# Side-chain swaps in a nanobody against a peptidyl-prolyl cis-trans isomerase

An arginine on a β-strand marks this site on the target, a peptidyl-prolyl cis-trans isomerase, placing a positive charge beside a patch of aromatic and aliphatic side chains. All structures and binding changes described here were computed, and none was measured.

Target sequence: MADTPETLTLTLDGGDVTIKFRPDLAPKHVERIAELANEGFYDGVPFHRVIPGFMAQGGDGGRGDGTGGSSKPNLKAEFSAEPHVRGVCSMARTNQPDTANSQFFIVFDDARFLDKQYTVWGEVTDGMDLIDALPKGEPPRAPGKIVKARAA

Starting nanobody sequence: EVQLLESGGGLVQPGGSLRLSCAASGFTFDNVYMSWVRQAPGKGPEWVSGIVWIIGKTYYADSVKGRFTISRDNSKNTLYLQMNSLRAEDTAVYYCAKEGPGGVRGEDDYRGQGTLVTVSS

Modelled complex:
């Protein structure tokens, strides 16, 4: 069995963002993100919802408008006590806890009101300034896009 | 049930002021990020301002910094947007929003019906 990937690299127009996976917190979410990344699912996918002081959300994989996801089954929640602070990578979902699929978000500033209600799966270790520079909006007029996402 | 009801919009001359209100119910206010989002005729939505409710930390779009102030009143469960030095480009329907990392497979965030602000001579 191959080892669990340790990092996710998101290549944006301005360079690479490096994310450390946290399989200690959310092993199934890490597996899902790594699988989708290495299949090319996230390639070309926009950050379709970027709210200053809150988070940047992407990973739709479909129309890029927040309505899409992968053909894989929804994931059960893997909530933990890990705080939602700047640079944390967490998983989007509907109002129901067990509906995460492919969409994720990266936290700009402390969003502790999400704690124990959203699944933390990683943290940005390099390139957070590239996330800060993403075009803002719901959706942005000219969204930033993942050029390539790869897990290793 | 989450309910958001905006009010306070109207017609105002350039340079004028308005205060928008959003009466909120059906959720715990101490665990939310609240926004004002506006949509001008024929344009897509534009995020205007946000607040982390419990700690009161505020954020603004560059286009409104220094002119708009977001605030809240816990005792009235009400979010406010004070808009000063209004310009024609501020003309839009203004929506109050409860923000969450939602929107998967067609799920929408909670927003009110909106209140129209028209800035015109």
């Amino acid at each position: 069995m191959a080892d669990t990937p340790e990092t996710l690299t998101l290549t944006l127009d301005g360079g690479d963002v490096t994310i450390k996976f946290r399989p200690d917190l959310a092993p199934k979410h890490v597996e899902r993100i790594a699988e989708l990344a290495n299949e090319g699912f996230y390639d070309g996918v926009p950050f379709h919802r970027v709210i200053p002081g809150f988070m940047a959300q992407g990973g739709d994989g479909g129309r890029g408008d927040g309505t899409g996801g992968s053909s894989k089954p929804n994931l059960k929640a893997e909530f933990s006590a890990e705080p939602h602070v700047r640079g944390v990578c967490s998983m989007a979902r509907t109002n129901q806890p067990d509906t995460a699929n492919s969409q994720f978000f990266i936290v700009f500033d402390d969003a502790r009101f999400l704690d124990k209600q959203y699944t933390v799966w990683g943290e940005v270790t390099d390139g957070m300034d590239l996330i800060d520079a993403l075009p803002k909006g719901e959706p942005p007029r000219a969204p930033g896009k993942i050029v390539k996402a790869r897990a290793a | 049930e989450v309910q958001l009801l905006e009010s306070g919009g109207g017609l105002v001359q350039p340079g004028g002021s308005l205060r928008l209100s959003c009466a909120a119910s059906g959720f715990t206010f101490d665990n939310v990020y609240m926004s004002w989002v506006r949509q001008a005729p024929g344009k897509g939505p534009e995020w205007v301002s946000g607040i982390v409710w419990i700690i009161g930390k505020t954020y603004y779009a560059d286009s409104v910094k220094g002119r708009f102030t977001i605030s809240r009143d816990n005792s009235k469960n009400t979010l406010y947007l004070q808009m000063n030095s209004l310009r024609a480009e501020d003309t839009a329907v203004y929506y109050c929003a409860k923000e969450g990392p939602g929107g998967v497979r067609g799920e929408d965030d909670y927003r009110g019906q909106g209140t129209l602000v028209t800035v015109s001579s």

In the starting model, the binder's CDR3 formed salt bridges with that arginine, Arg49, while CDR1, CDR2 and the framework lay against target Ile51 through Phe54. Each variant was made from and compared with the reference, meaning the best design up to that point.

## Arginine in place of Glu99, tyrosine in place of Pro101

Together, these CDR3 swaps were predicted to be neutral, and the reference stayed. Binder Glu99 had paired with target Arg49 while lying near target Glu138; arginine reversed the attraction and the repulsion. In a shifted pose, the tyrosine reached target Phe113 but gave up proline's contacts with target Phe105 and Arg93. Gains and losses may have cancelled.

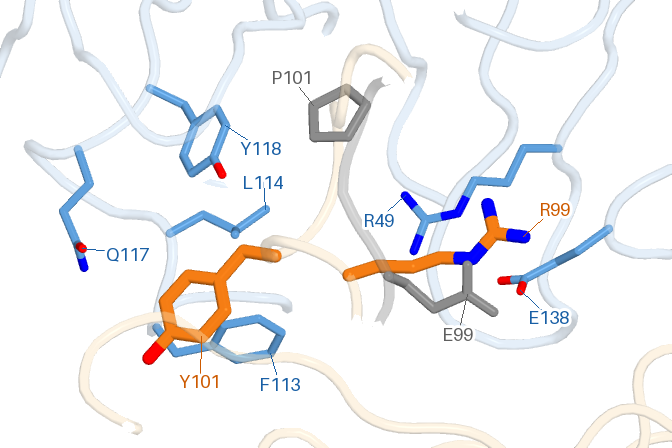
Binder Arg99 and Tyr101 are shown near target Arg49, Phe113 and Glu138, with the old binder overlaid on the new pose, old side chains gray, new ones orange and target residues blue. Only one of the repeated predictions is pictured each time, with dashes for its possible hydrogen bonds; a bond that most other predictions lack is treated as absent in the text.

## Tryptophan in place of Asn31

Predicted binding was weaker with this CDR1 swap, which was dropped. The tryptophan lay against target Phe113, as asparagine had, and binder Arg105 gained contact with target Thr67. These contacts did not explain the decline.

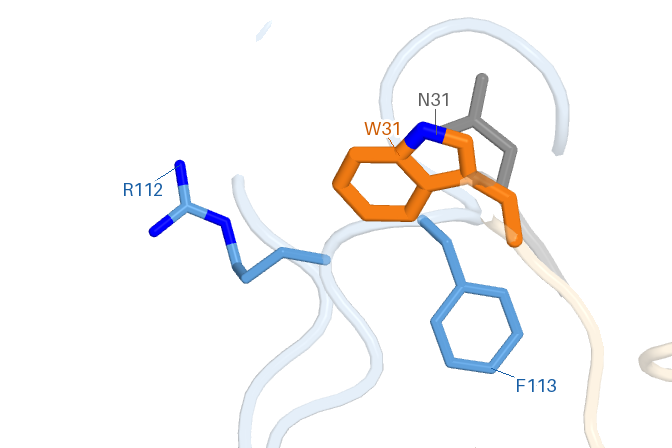
Tryptophan in place of binder Asn31 is shown with target Arg112 and Phe113.

## Valine in place of Pro101

Predicted affinity rose, making this variant the reference. The pose shifted, and valine settled against target Phe54, Phe113 and Leu114, its backbone hydrogen-bonding to target Arg49 where proline's had bonded to target Arg93. Binder Ile55 also reached target Phe113, and binder Asn31 left that ring to bond with target Tyr118. Removing proline's backbone constraint may have let the loop sit more comfortably on the nonpolar patch.

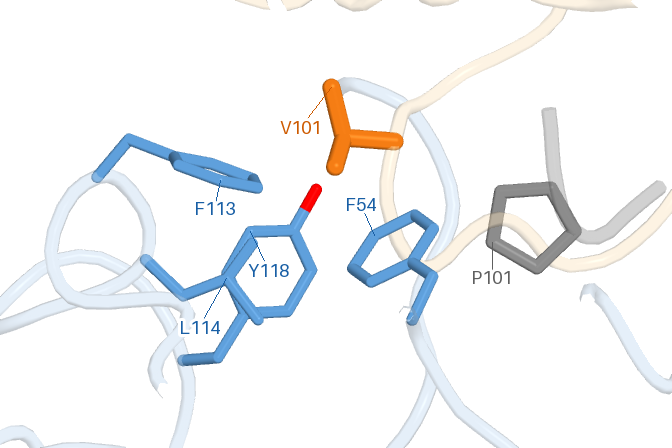
Valine in place of binder Pro101 appears with target Phe54, Phe113 and Leu114, the old binder overlaid on the new pose.

## Valine in place of Asn31, leucine in place of Gly102

Computed binding went down sharply, and neither swap was kept. The valine could not make asparagine's hydrogen bonds to target Asn95 and Tyr118. In CDR3, leucine reached target Phe54, Met55, Phe105, Leu114 and Tyr118, but binder Val104 lost contact with target Ala92 and Gln103. Lost hydrogen bonds, crowding or both may have outweighed the added packing.

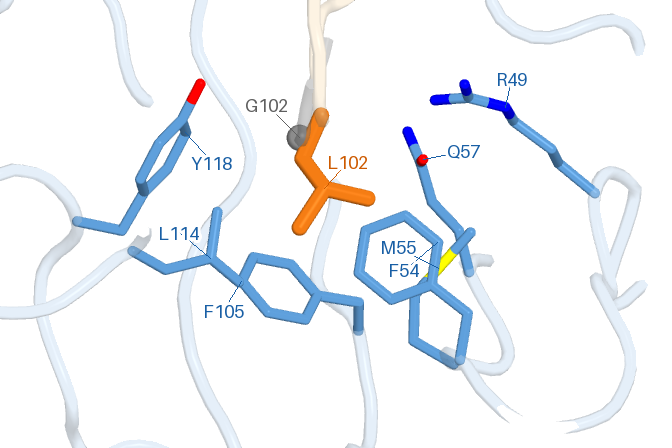
Leucine in place of binder Gly102 is drawn with target Phe54, Met55, Phe105 and Tyr118.

## Alanine in place of Gly102

This swap was predicted to be beneficial and was carried forward. Alanine preserved glycine's backbone hydrogen bonds to target Arg93 and Tyr118, and added packing against target Phe105 and Tyr118. Its methyl group probably filled a small space by those rings without disturbing neighbouring contacts.

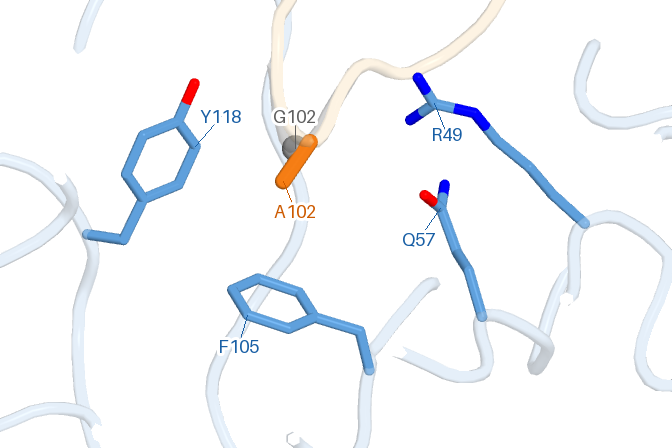
Alanine in place of binder Gly102 is shown with target Phe105 and Tyr118.

## Tyrosine in place of Ala102, asparagine in place of Val104

Predicted affinity fell steeply with this CDR3 pair, leaving the reference unchanged. The pose moved, and the tyrosine lay against target Thr94 and Asn95, away from alanine's aromatic partners. The asparagine touched target Thr94 instead of Ala92, Arg93 and Gln103. Both positions lost their backbone bonds to target Arg93, a plausible cause that could not be assigned to either swap alone.

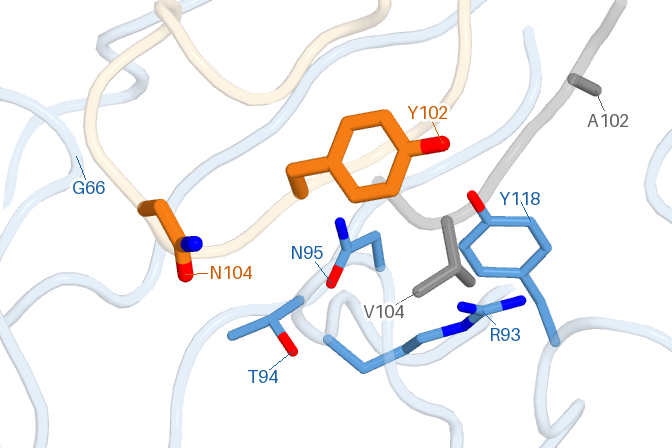
Binder Tyr102 and Asn104 appear with target Arg93, Thr94 and Asn95, the old binder overlaid on the new pose.

## Serine in place of Asn31

Serine was expected to reduce affinity and was not retained. It only grazed target Gln117, and target Tyr118 lost its hydrogen bonds to both binder position 31 and the backbone of binder Ala102. Although polar, serine may have been too short to stand in for asparagine.

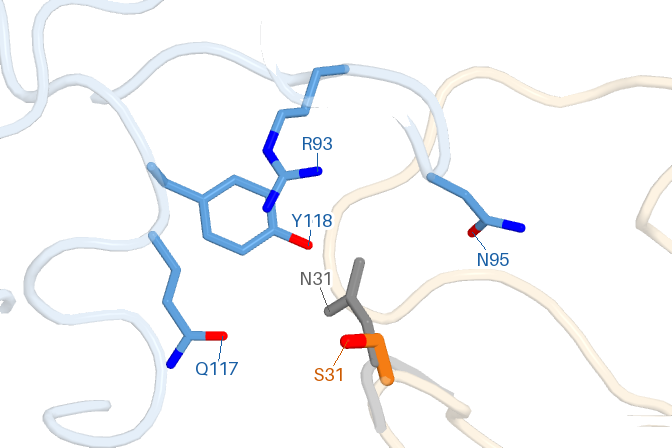
Serine in place of binder Asn31 is drawn with target Gln117 and Tyr118.

## Aspartate in place of Gly103

This CDR3 swap was predicted to be strongly deleterious and was discarded. Glycine's backbone had bonded to target Gln57. Aspartate instead lay against target Arg93 and Gln103 and bonded to the Arg93 backbone, while binder Ala102 lost its own bond there. Binder Asp108 also lost its bond to target Asn95. Making room for a charged side chain apparently rearranged the loop's hydrogen bonds.

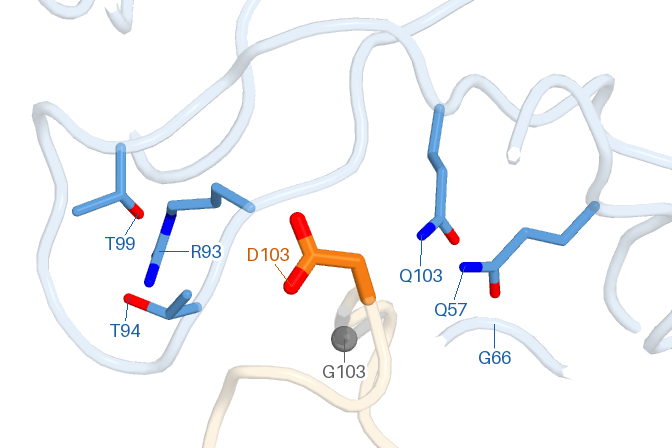
Aspartate in place of binder Gly103 is shown with target Gln57, Arg93 and Gln103.

## Glycine in place of Ile55, leucine in place of Val101

Predicted binding was much weaker, so the reference stood. Leucine kept valine's partners, whereas glycine removed a CDR2 contact with target Phe113. Binder Asn31 also lost its bond to target Tyr118. Uncovering Phe113 may have been costly, but strain from the larger leucine could not be excluded.

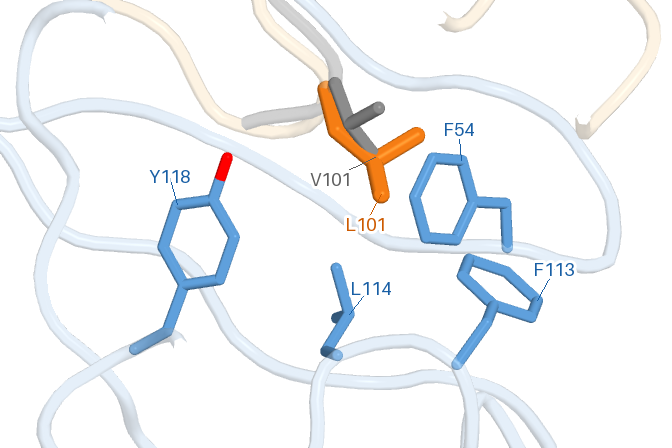
Leucine in place of binder Val101 appears with target Phe54, Phe113 and Leu114.

## Arginine in place of Glu99

Made alone, this swap left computed binding about level and was not adopted. The salt bridge again moved from target Arg49 to target Glu138, and binder Arg105 lost its own bridge to Glu138. Lying near two opposite charges, either side chain probably paid for its attraction with a repulsion.

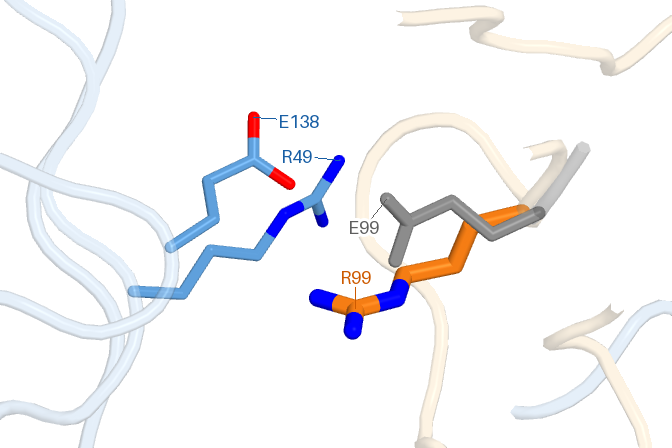
Arginine in place of binder Glu99 is drawn with target Arg49 and Glu138.

## Isoleucine in place of Val52, tyrosine in place of Val101

Computed binding went up, and both swaps entered the reference. In CDR2, isoleucine kept the contact with target Phe113 and added target Phe54. The tyrosine exchanged target Phe54 for Tyr118, retaining target Phe113, Leu114 and the backbone bond to Arg49. Broader coverage of the aromatic patch may have outweighed the loss of hydrogen bonds from binder Asn31 and Ala102 to target Tyr118. Neither swap was tested alone.

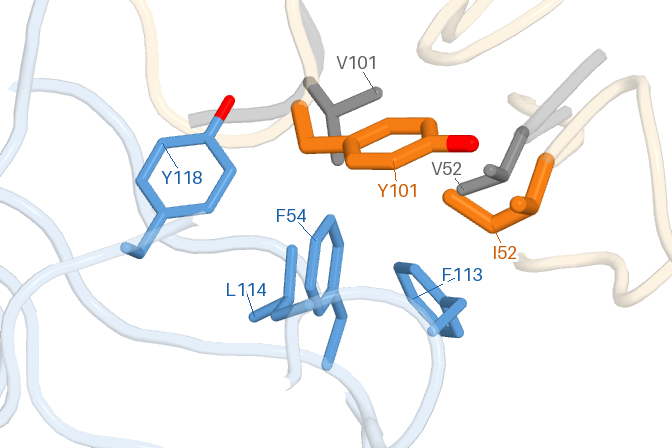
Binder Ile52 and Tyr101, each replacing valine, are shown with target Phe54, Phe113, Leu114 and Tyr118.

## Arginine in place of Tyr33, phenylalanine in place of Tyr101

This pair was expected to reduce affinity greatly and was dropped. In CDR1, arginine gave up tyrosine's packing against target Ile51 and bridged to target Glu138, but came close to the like charge of target Arg49. Phenylalanine kept the ring contacts at binder position 101 yet lost the backbone bond to Arg49. Either change could have contributed.

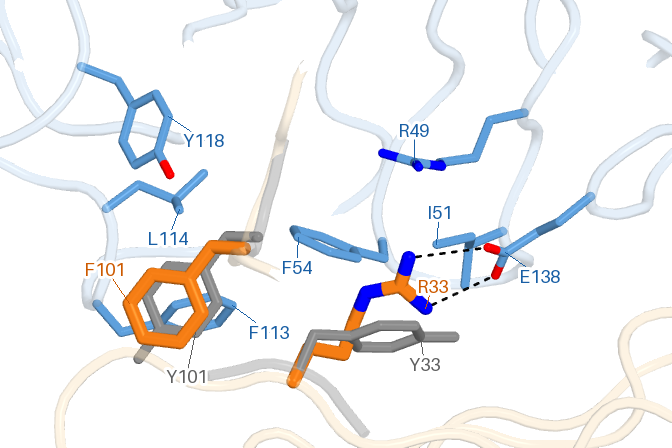
The swapped binder residues Arg33 and Phe101 appear with target Arg49, Ile51, Phe113 and Glu138.

## Glutamine in place of Ile52, asparagine in place of Gly103

Predicted affinity fell far below that of the reference, which was retained. Glutamine traded packing against target Phe54 and Phe113 for hydrogen bonds to target Gly53 and Asp109. The asparagine kept the backbone bond to target Gln57, but the pose shifted, and the binder's framework lost contacts with target Ile51, Glu138 and Arg141. The new polar contacts seemingly did not repay these losses.

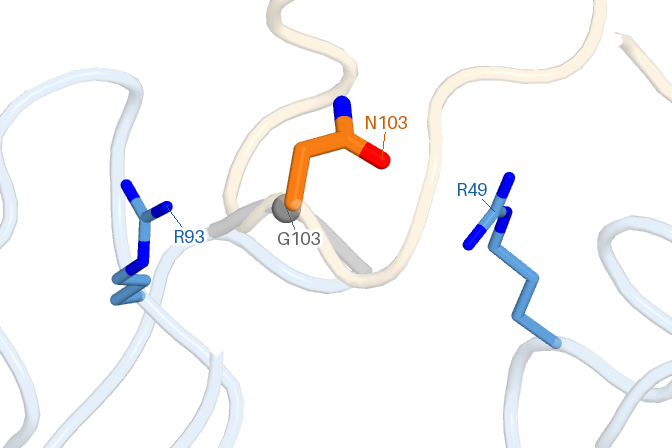
Asparagine in place of binder Gly103 is drawn with target Arg49 and Arg93.

## Glycine in place of Ala102

Restoring glycine made predicted binding much weaker, so alanine stayed. Packing against target Phe105 and the backbone bond to target Arg93 disappeared. As the pose shifted, binder Tyr101 also lost target Arg49, Phe113 and Leu114, suggesting that alanine's methyl group had helped seat its neighbour.

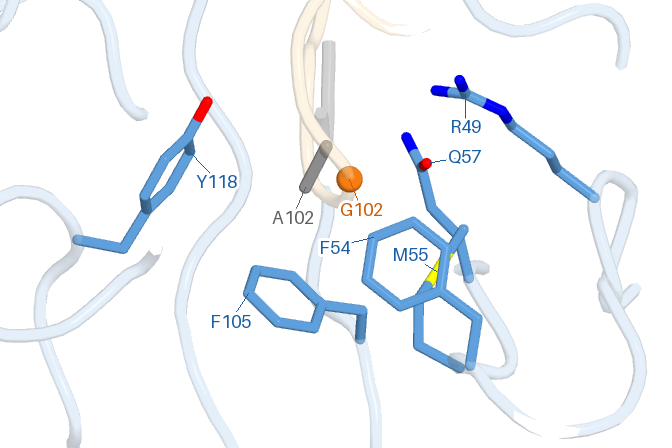
Glycine in place of binder Ala102 is shown with target Phe54, Phe105 and Tyr118, the old binder overlaid on the new pose.

## Phenylalanine in place of Ile52

This swap was predicted to be strongly deleterious and was not kept, although the variant could not be placed reliably on the target. A ring may have been too bulky where isoleucine met target Phe54 and Phe113, but there were no dependable contacts to confirm this.

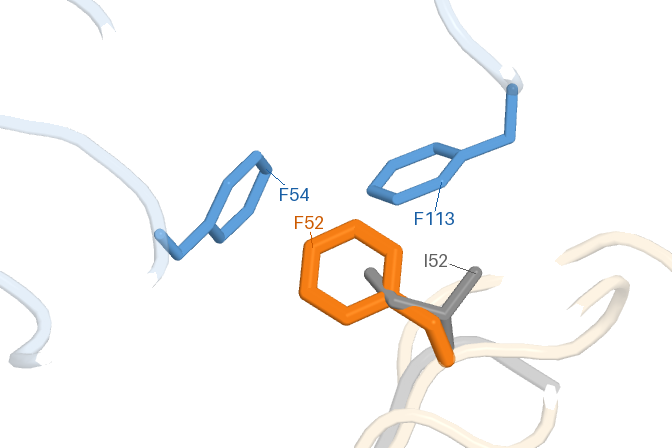
Phenylalanine in place of binder Ile52 appears with target Phe54 and Phe113, the variant overlaid on the earlier design's pose.

## The design with Ile52, Tyr101 and Ala102

The best design carried isoleucine in place of Val52, tyrosine in place of Pro101 and alanine in place of Gly102. Its predicted binding was far stronger than the starting nanobody's, and its interface was modelled with confidence.

Final sequence: EVQLLESGGGLVQPGGSLRLSCAASGFTFDNVYMSWVRQAPGKGPEWVSGIIWIIGKTYYADSVKGRFTISRDNSKNTLYLQMNSLRAEDTAVYYCAKEGYAGVRGEDDYRGQGTLVTVSS

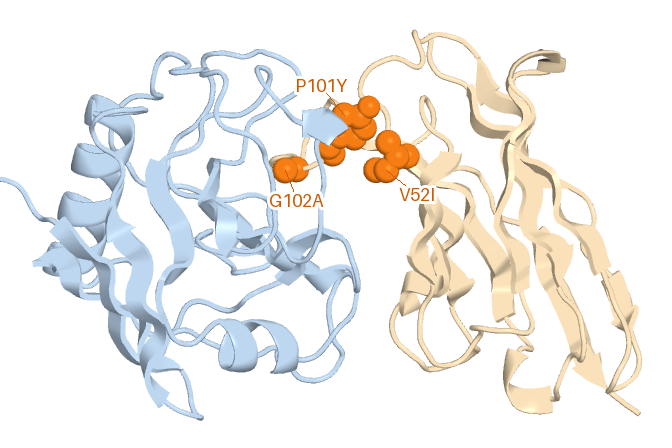
The whole final complex shows the target in pale blue and the binder in pale orange, with side chains that differ from the start as orange spheres.

## What the predictions favored

The predictions favored a binder whose CDR3 backbone, at positions 101 to 105, hydrogen-bonded to target Arg49, Gln57, Gly66 and Arg93. On the binder, alanine suited position 102, glycine 103 and asparagine 31. Tyrosine at 101, together with branched aliphatic side chains at 52 and 55, covered the patch formed by target Phe54, Phe113, Leu114 and Tyr118.

Single swaps in the binder argued against glycine at 102, aspartate at 103, phenylalanine at 52, and serine or tryptophan at 31, while reversing the charge at 99 brought no predicted gain. Paired swaps gave less certain warnings against bulk at 102, polar side chains at 52 or 104, arginine at 33 and removing the side chain at 55.